The target is a glyoxalase/bleomycin resistance/dioxygenase family protein from a Xanthomonadales bacterium.

Target sequence: MGIETIRVHVSLNVQSVDKSIGFYSSLFGQQASKIRSGYANFRLDSPPVHLALQEGASAINGGISHLGIELPNHQQLTEWQSRLENEGVDFAPENEAQCCYAKADKLWLTDPDGIRWEIWVRTGEHDEMGQTRPAPEQGESACC

Starting minibinder: SSDDDEAIDEFFDEQIEQFRQFFEMLQKYSGINPEAVRAILPLFEEAYEEQRREAKREARRRQ

Co-folded model of the target and the binder:
């Protein structure tokens, strides 16, 4: 049975990506799926999770950078956008974003407590860290 | 068919159980504020439940 489902996305700020790679590789029993300078991610299959690690100023608190849902196809992203428009929910689209060595179409939302959410579909891969893009209202850097 | 529903339920029951185990590991080992993680767990569980409902609707459309 070919059941399509979402992939949960969690992005963490960490003090040392190298140390975190070692820890999470042991914890999950698998290698990181992508490693770049100051960045890594683990794409788990069971359950489908995208755990991103990036070095950042919040690393001393061990905090969550943002949350998200990776959708299985672009049609679901279009349906998400239509629903948000119909409900009057503010969001910031970012098409063909080039960040975290990947291409993506995404919607950014901020909850009432300031937690950022990324609803996205992956469209490609880049060899370099993503290019500067027009920031949402706050000038956020958004990495998958 | 009831066989399709059973397979769909088994798939999502396993996904949710593995997801809860992932969150338990994350809370235990990552240093992330566990209260923040617990607050968002029901949101992701509801997203899985919506996917289960969609899978069942899709299976019925194919009958």
């Amino acid at each position: 049975m070919g059941i399509e489902t979402i992939r949960v996305h969690v992005s963490l700020n960490v003090q040392s990506v190298d140390k975190s790679i070692g820890f999470y590789s042991s914890l999950f029993g698998q290698q990181a799926s992508k490693i770049r300078s100051g960045y890594a991610n683990f794409r788990l299959d069971s359950p489908p999770v995208h755990l991103a690690l990036q070095e950042g100023a919040s690393a001393i608190n061990g905090g969550i950078s943002h949350l998200g849902i990776e959708l299985p196809n672009h049609q679901q992203l279009t349906e998400w956008q239509s629903r948000l428009e119909n409900e009057g929910v503010d969001f910031a689209p970012e098409n063909e974003a080039q960040c975290c060595y990947a291409k993506a179409d995404k919607l950014w939302l901020t909850d009432p407590d300031g937690i950022r959410w990324e609803i996205w579909v992956r469209t490609g891969e880049h060899d370099e860290m993503g290019q500067t893009r027009p920031a949402p209202e706050q000038g956020e850097s958004a990495c998958c | 068919s009831s066989d399709d529903d059973e397979a769909i339920d088994e798939f999502f029951d396993e996904q949710i159980e593995q997801f809860r185990q992932f969150f338990e590991m994350l809370q235990k080992y990552s240093g992330i504020n566990p209260e923040a993680v617990r607050a968002i767990l029901p949101l992701f569980e509801e997203a899985y439940e919506e996917q289960r409902r969609e899978a069942k609707r899709e299976a019925r459309r194919r009958q």

Every structure and binding effect described here is a computational prediction, not a measurement.

## Round 1: F11Y+I32Y+R53E

The starting design is the first parent, the best design so far. It has no reliable pose, so F11 (first helix), I32 (loop) and R53 (second helix) have no known partners. Is F11Y+I32Y+R53E expected to enhance or reduce affinity?

It is expected to reduce it. The variant's placement is also uncertain, so contacts offer no explanation. The parent stays.

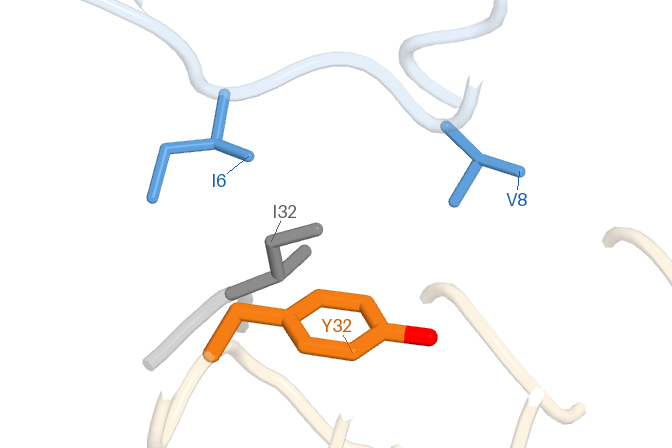
I32Y near target I6 and V8, with the old binder laid onto the new pose, the old side chain gray, the new one orange and target residues blue. Each close-up shows one of several predicted models, with close polar atoms joined by dashes; the description keeps to bonds found in a majority of the models.

## Round 2: A55N

A55, in the second helix, likewise has no known partner. Does A55N represent an improvement in predicted binding?

Yes, a large one, and it becomes the parent. The binder now has a credible pose, with N55 resting against target I3 and hydrogen-bonding to the backbone of target E4. That bond, which alanine's side chain cannot make, probably helps anchor the helix.

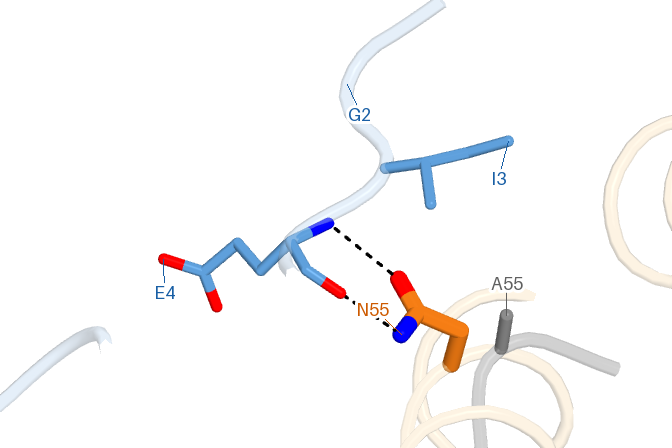
A55N beside target G2, I3 and E4.

## Round 3: S30R

S30, late in the first helix, only grazes target L12 and Y24. Is predicted binding preserved, improved or reduced following S30R?

It is sharply reduced, and the parent stays. R30 lies against target L12 and hydrogen-bonds to the target's N13 backbone, but binder Q15 loses its packing and hydrogen bond with target T5. The local gain may disturb the fit elsewhere, though the contacts do not fully explain the drop.

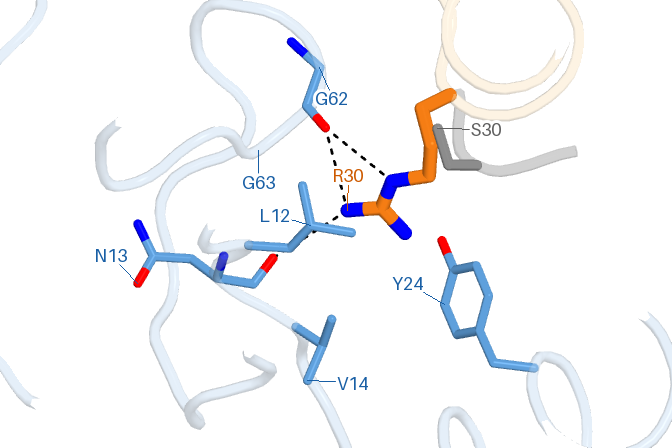
S30R among target L12, N13, V14, Y24, G62 and G63.

## Round 4: A39R+E54R

In the second helix, A39 has no lasting partner, while E54 sits near the like-charged target E79. Should A39R+E54R go forward in affinity maturation?

Yes; the pair is predicted to boost binding and joins the parent. R39 forms a salt bridge with target D113, and R54 forms one with target E79 while leaning on target Q76. Matching these acidic residues with positive charge likely helps, although neither substitution can be credited alone.

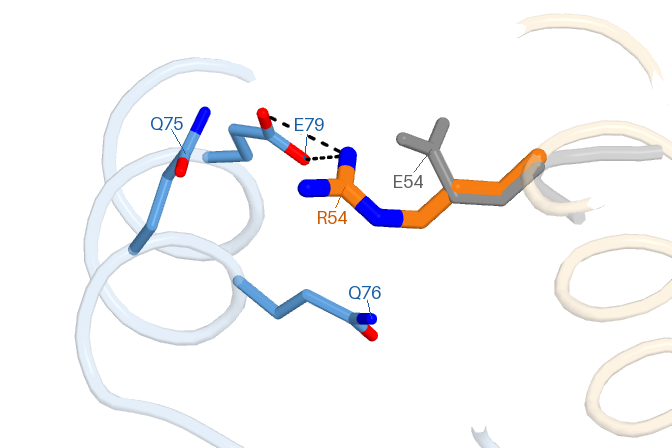
E54R beside target Q75, Q76 and E79.

## Round 5: M25F

M25, in the first helix, lies against target L27 and F28. Does M25F make the modelled binder stickier?

No, it is predicted to be less sticky, and is dropped. F25 touches only target L27. A bulky, rigid ring may fit this spot poorly despite its hydrophobic surroundings.

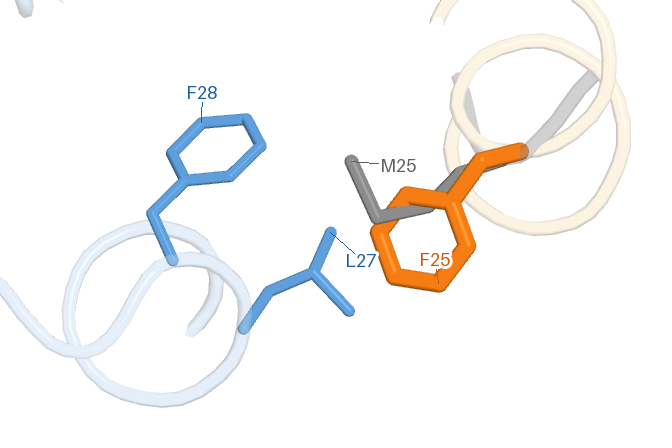
M25F beside target L27 and F28.

## Round 6: Y29H+S30R+Y48L

Binder Y29 contacts target F23 and L27, S30 brushes target L12 and Y24, and Y48, in the second helix, covers target I6 and V8. Is Y29H+S30R+Y48L expected to raise or lower affinity?

It is expected to raise it, and all three are kept. H29 retains target F23, and L48 meets target I6 and P48. R30 packs against target L12 and G62 and hydrogen-bonds to the backbones of N13 and G62. Binder Q15 trades target T5 for the target's D45 backbone. Since S30R alone fared badly, its value seems to depend on the surrounding sequence.

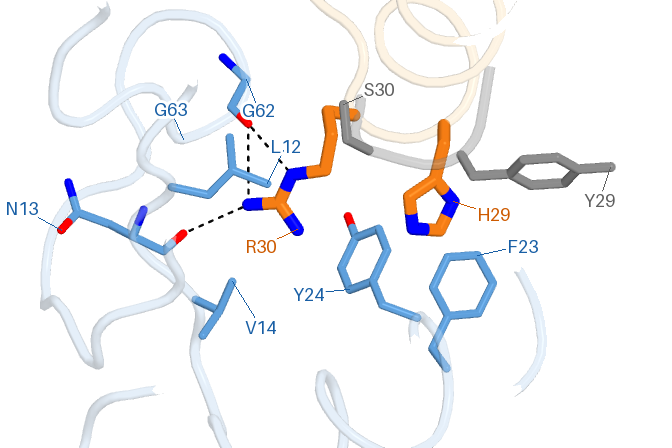
S30R and Y29H with target L12, N13, V14, F23, Y24, G62 and G63.

## Round 7: Q15E+I32V

Q15, in the first helix, hydrogen-bonds to the target's D45 backbone and touches target P48. Loop residue I32 sits on target I64. Does Q15E+I32V improve predicted binding?

No, it is a large regression, and the parent stays. E15 keeps target P48 but loses the hydrogen bond, V32 just skims target G62 and I64, and binder R30 lets go of G62. Glutamate lacks glutamine's hydrogen-bond donor and valine has less reach than isoleucine, so either could contribute.

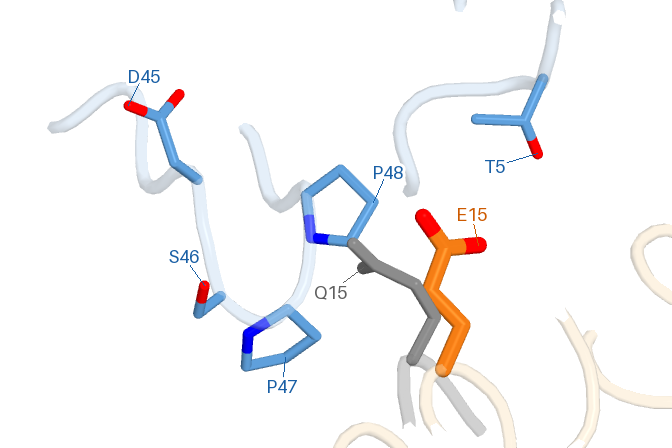
Q15E near target T5, D45, S46, P47 and P48.

## Round 8: F11Y+Q51Y

F11 rests on target I3 and T5. Q51, in the second helix, packs against target T5 and I6 and hydrogen-bonds to target Q76. Is modelled binding preserved, improved or reduced after F11Y+Q51Y?

It is greatly reduced, so both are discarded. Y51 keeps glutamine's contacts, but Y11 loses target T5 and binder Q15 loses its bond to target D45. The added bulk may shift the helices, with neither substitution singled out.

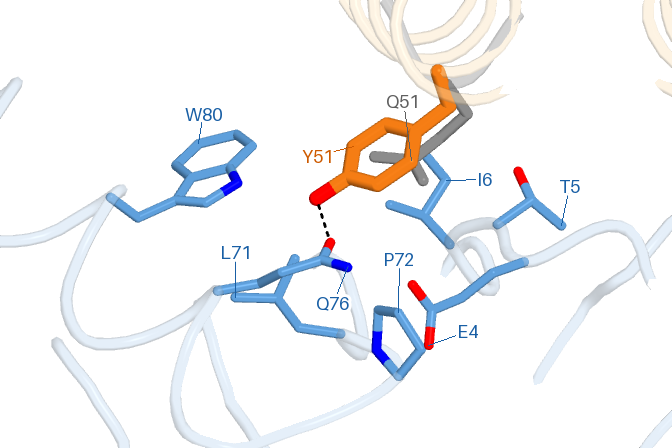
Q51Y among target E4, T5, I6, L71, P72, Q76 and W80.

## Round 9: Q51T+N55H

Binder Q51 links target T5, I6 and Q76, while N55, one turn along, holds target I3 and the E4 backbone. Should Q51T+N55H be carried forward?

No; it is predicted to undermine binding severely, and no dependable pose remains. Threonine is shorter than glutamine and histidine bulkier than asparagine, so two neighboring hydrogen bonds may fail together.

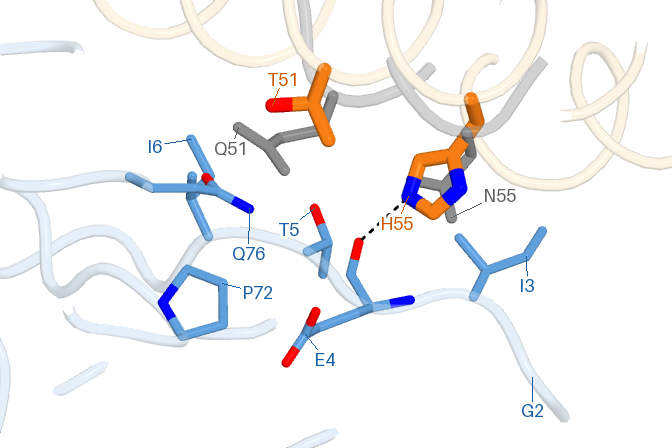
Q51T and N55H near target G2, I3, E4, T5, I6, P72 and Q76.

## Round 10: R30Q+A36L

R30 touches target L12 and bonds to the target backbone at N13 and G62. A36, early in the second helix, hardly reaches target N61. Does R30Q+A36L make the binder stickier in the model?

No, it is computed to be less sticky, and the parent stays. L36 gains packing with target N61 and I115. Q30 keeps target L12 but exchanges both backbone bonds for one to target Y24. The new packing apparently does not offset this and losses elsewhere, including binder F44's contact with target L67.

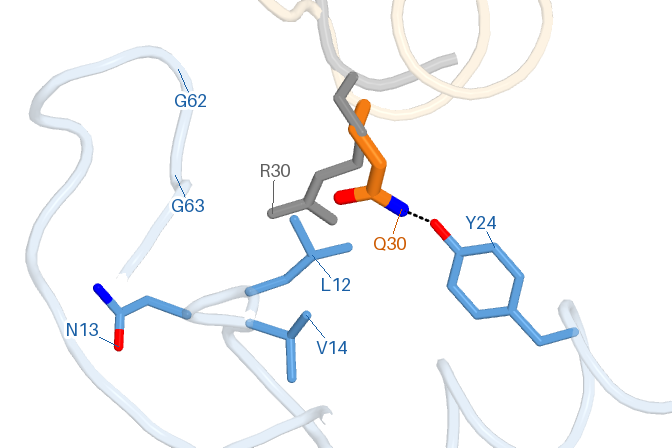
R30Q among target L12, N13, V14, Y24, G62 and G63.

## Round 11: Q51V+R62F

Q51 combines packing on target T5 and I6 with its bond to target Q76. R62, near the binder's C-terminus, has no steady partner. Is Q51V+R62F expected to enhance or reduce affinity?

It is expected to reduce it greatly, and is set aside. V51 keeps the packing but cannot hydrogen-bond to target Q76, and F62 finds no partner either. The missing bond is a plausible cause, although R62F is not ruled out.

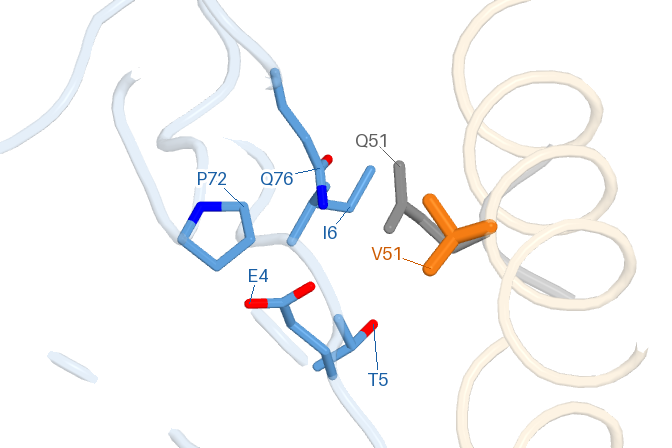
Q51V near target E4, T5, I6, P72 and Q76.

## Round 12: Q51E

Q51E swaps the amide that meets target T5, I6 and Q76 for a carboxylate of similar shape. Does it represent an improvement in predicted binding?

No, it is a steep regression, and Q51 stays. E51 touches only target I6, with no bond to Q76. Binder N55 also slips off target I3, and R30 off target G62. This lone substitution suggests that the site favors a neutral amide over a negative charge.

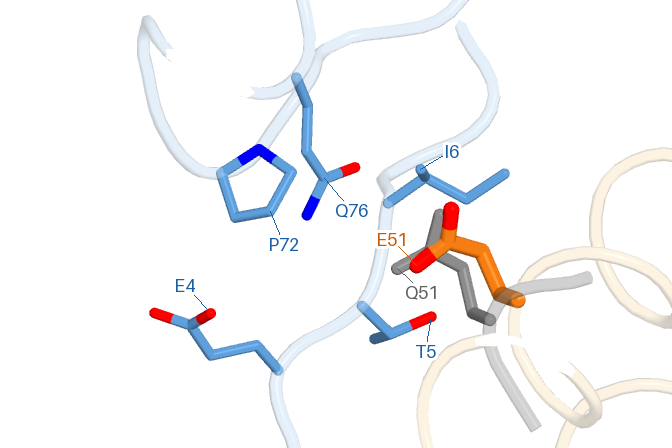
Q51E near target E4, T5, I6, P72 and Q76.

## Round 13: F11Y+R30A

F11 covers target I3 and T5, and R30 engages target L12, N13 and G62. Is predicted binding preserved, improved or reduced following F11Y+R30A?

It is reduced, leaving the parent in place. Y11 again holds only target I3, while A30 merely grazes target Y24. Alanine cannot supply arginine's backbone bonds, which probably matters, but the two effects are not separated.

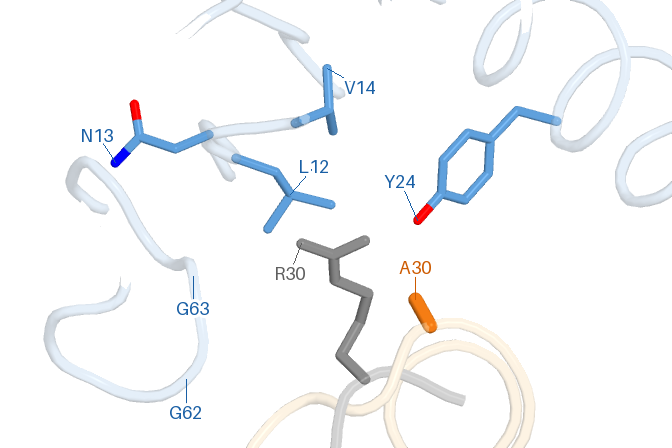
R30A among target L12, N13, V14, Y24, G62 and G63.

## Round 14: L43M+F44D+A47M

In the second helix, L43 touches target W117, F44 nestles against target V8, L67 and W117, and A47 scarcely reaches target I6 and I69. Should L43M+F44D+A47M advance in affinity maturation?

No; it is predicted to damage binding badly, and the pose becomes uncertain. Aspartate's charge on these hydrophobic strand residues is the likeliest problem, though the methionines may contribute.

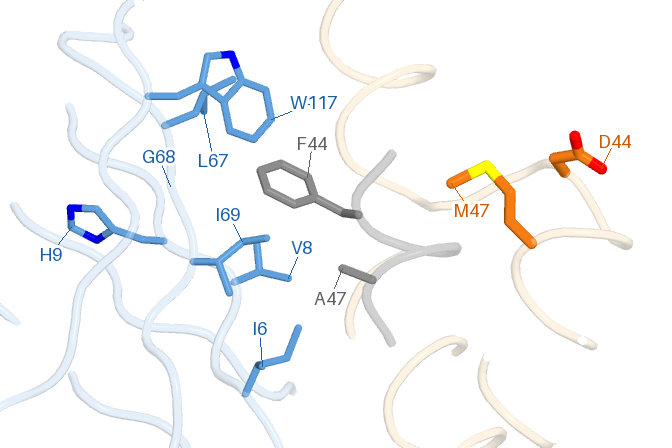
F44D and A47M, with the variant laid onto the parent's pose, near target I6, V8, H9, L67, G68, I69 and W117.

## Round 15: N33M+Q51S

Loop residue N33 lightly touches target N61, and Q51 spans target T5, I6 and Q76. Does N33M+Q51S make the modelled binder stickier?

No, it is predicted to be much less sticky, and is dropped. M33 has no lasting partner. S51 hydrogen-bonds to the target's E4 backbone but gives up all of glutamine's contacts. Serine seems too short for that role, although the loop change may share the cost.

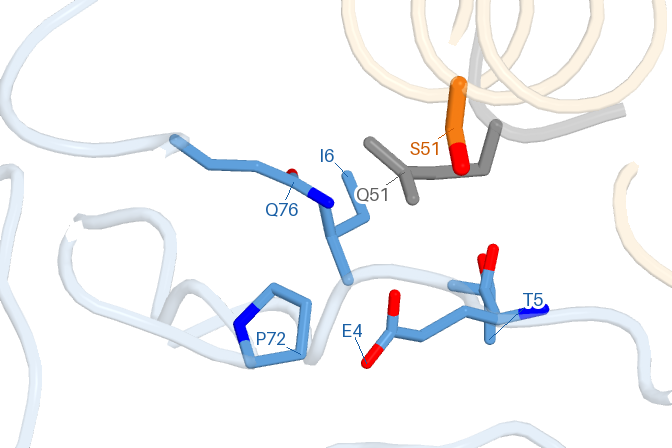
Q51S near target E4, T5, I6, P72 and Q76.

## Round 16: F11M+Q18N+R54A

Binder F11 lies on target I3 and T5, Q18 on target P47, and R54 on target Q76, with a salt bridge to E79. Is F11M+Q18N+R54A expected to raise or lower affinity?

It is expected to lower it sharply, so the parent stays. The variant cannot be placed reliably. Removing a ring, shortening an amide side chain and deleting a charge probably weakens several anchors at once.

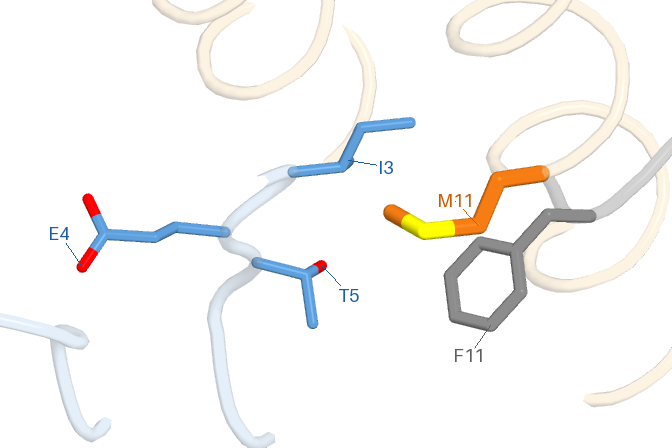
F11M beside target I3, E4 and T5.

## Round 17: M25T+A47I

In this parent, M25 touches only target L27, and A47 makes faint contact with target I6 and I69. Does M25T+A47I improve predicted binding?

Yes, and it becomes the parent. T25 retains target L27, while I47 packs against both target isoleucines. Binder F19 also gains target V49, and L26 gains target Y24. Filling the hydrophobic space at position 47 is a plausible reason, but neither substitution is tested alone.

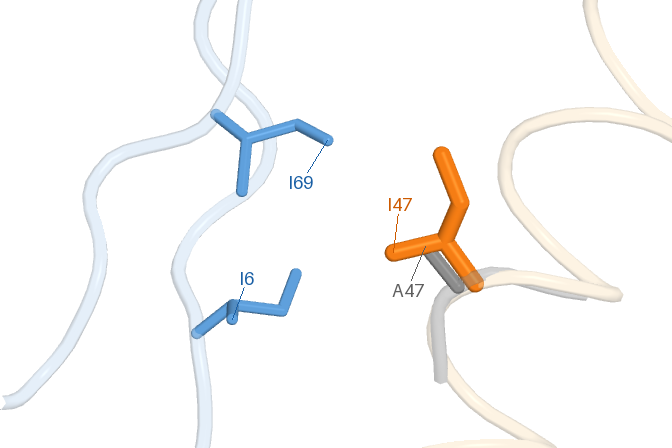
A47I beside target I6 and I69.

## Round 18: F11Y+I32Y

F11 contacts target I3 and T5, and I32 now rests on target N61 and I64. Is modelled binding preserved, improved or reduced after F11Y+I32Y?

It is greatly reduced, and the parent stays. Y11 loses target T5, and Y32 settles on target G62 and I64. Binder R30 loses target L12 and G62, suggesting that the loop tyrosine crowds it, though F11Y may also contribute.

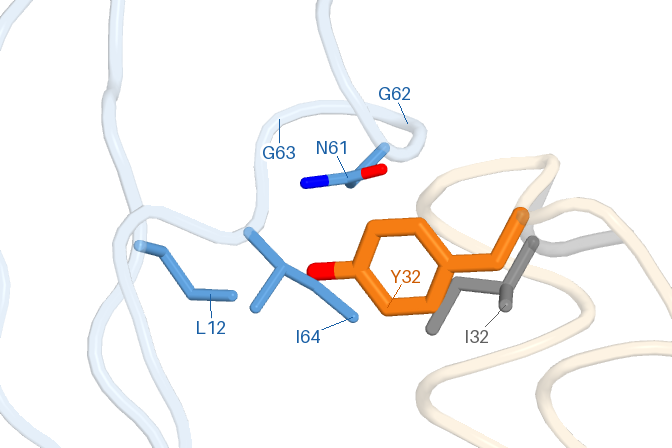
I32Y among target L12, N61, G62, G63 and I64.

## What this target wants from a binder

The best design comes from round 17 and carries M25T+Y29H+S30R+A39R+A47I+Y48L+E54R+A55N. It has a confident pose and is predicted to bind far better than the start.

Final sequence: SSDDDEAIDEFFDEQIEQFRQFFETLQKHRGINPEAVRRILPLFEEILEEQRRRNKREARRRQ

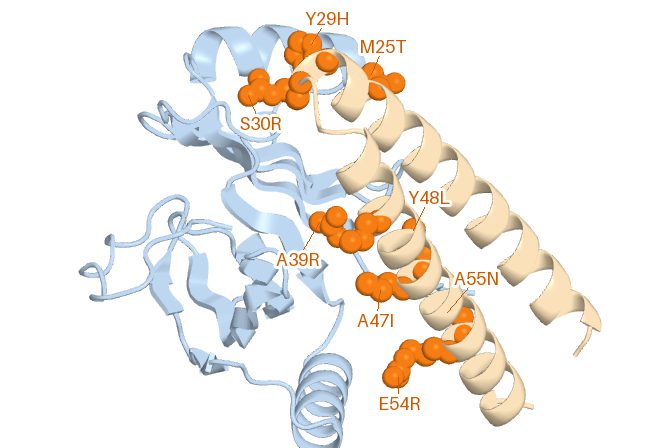
The whole final complex, with the target pale blue, the binder pale orange and side chains that differ from the start as orange spheres.

The predictions favor a hydrophobic center. Binder I40, L43, F44, I47 and L48 cover target I6, V8, P48, L67, I69 and W117. On the first helix, F11 and F12 meet target I3 and T5, while F19 and F22 share target V49 and its neighbors.

Around that center, they favor neutral amides: binder N55 for the target's E4 backbone, Q51 for target Q76 and Q15 for the target's D45 backbone. Arginines at binder positions 39 and 54 suit target D113 and E79. Arginine at 30 suits the target backbone at N13 and G62, but is favored only in the later sequence context.

The predictions disfavor phenylalanine at binder position 25 and glutamate at 51. Every other replacement tried at 51 also fares poorly, as do variants with tyrosine at 11, valine or tyrosine at 32, glutamate at 15 or aspartate at 44, although these all come with other substitutions.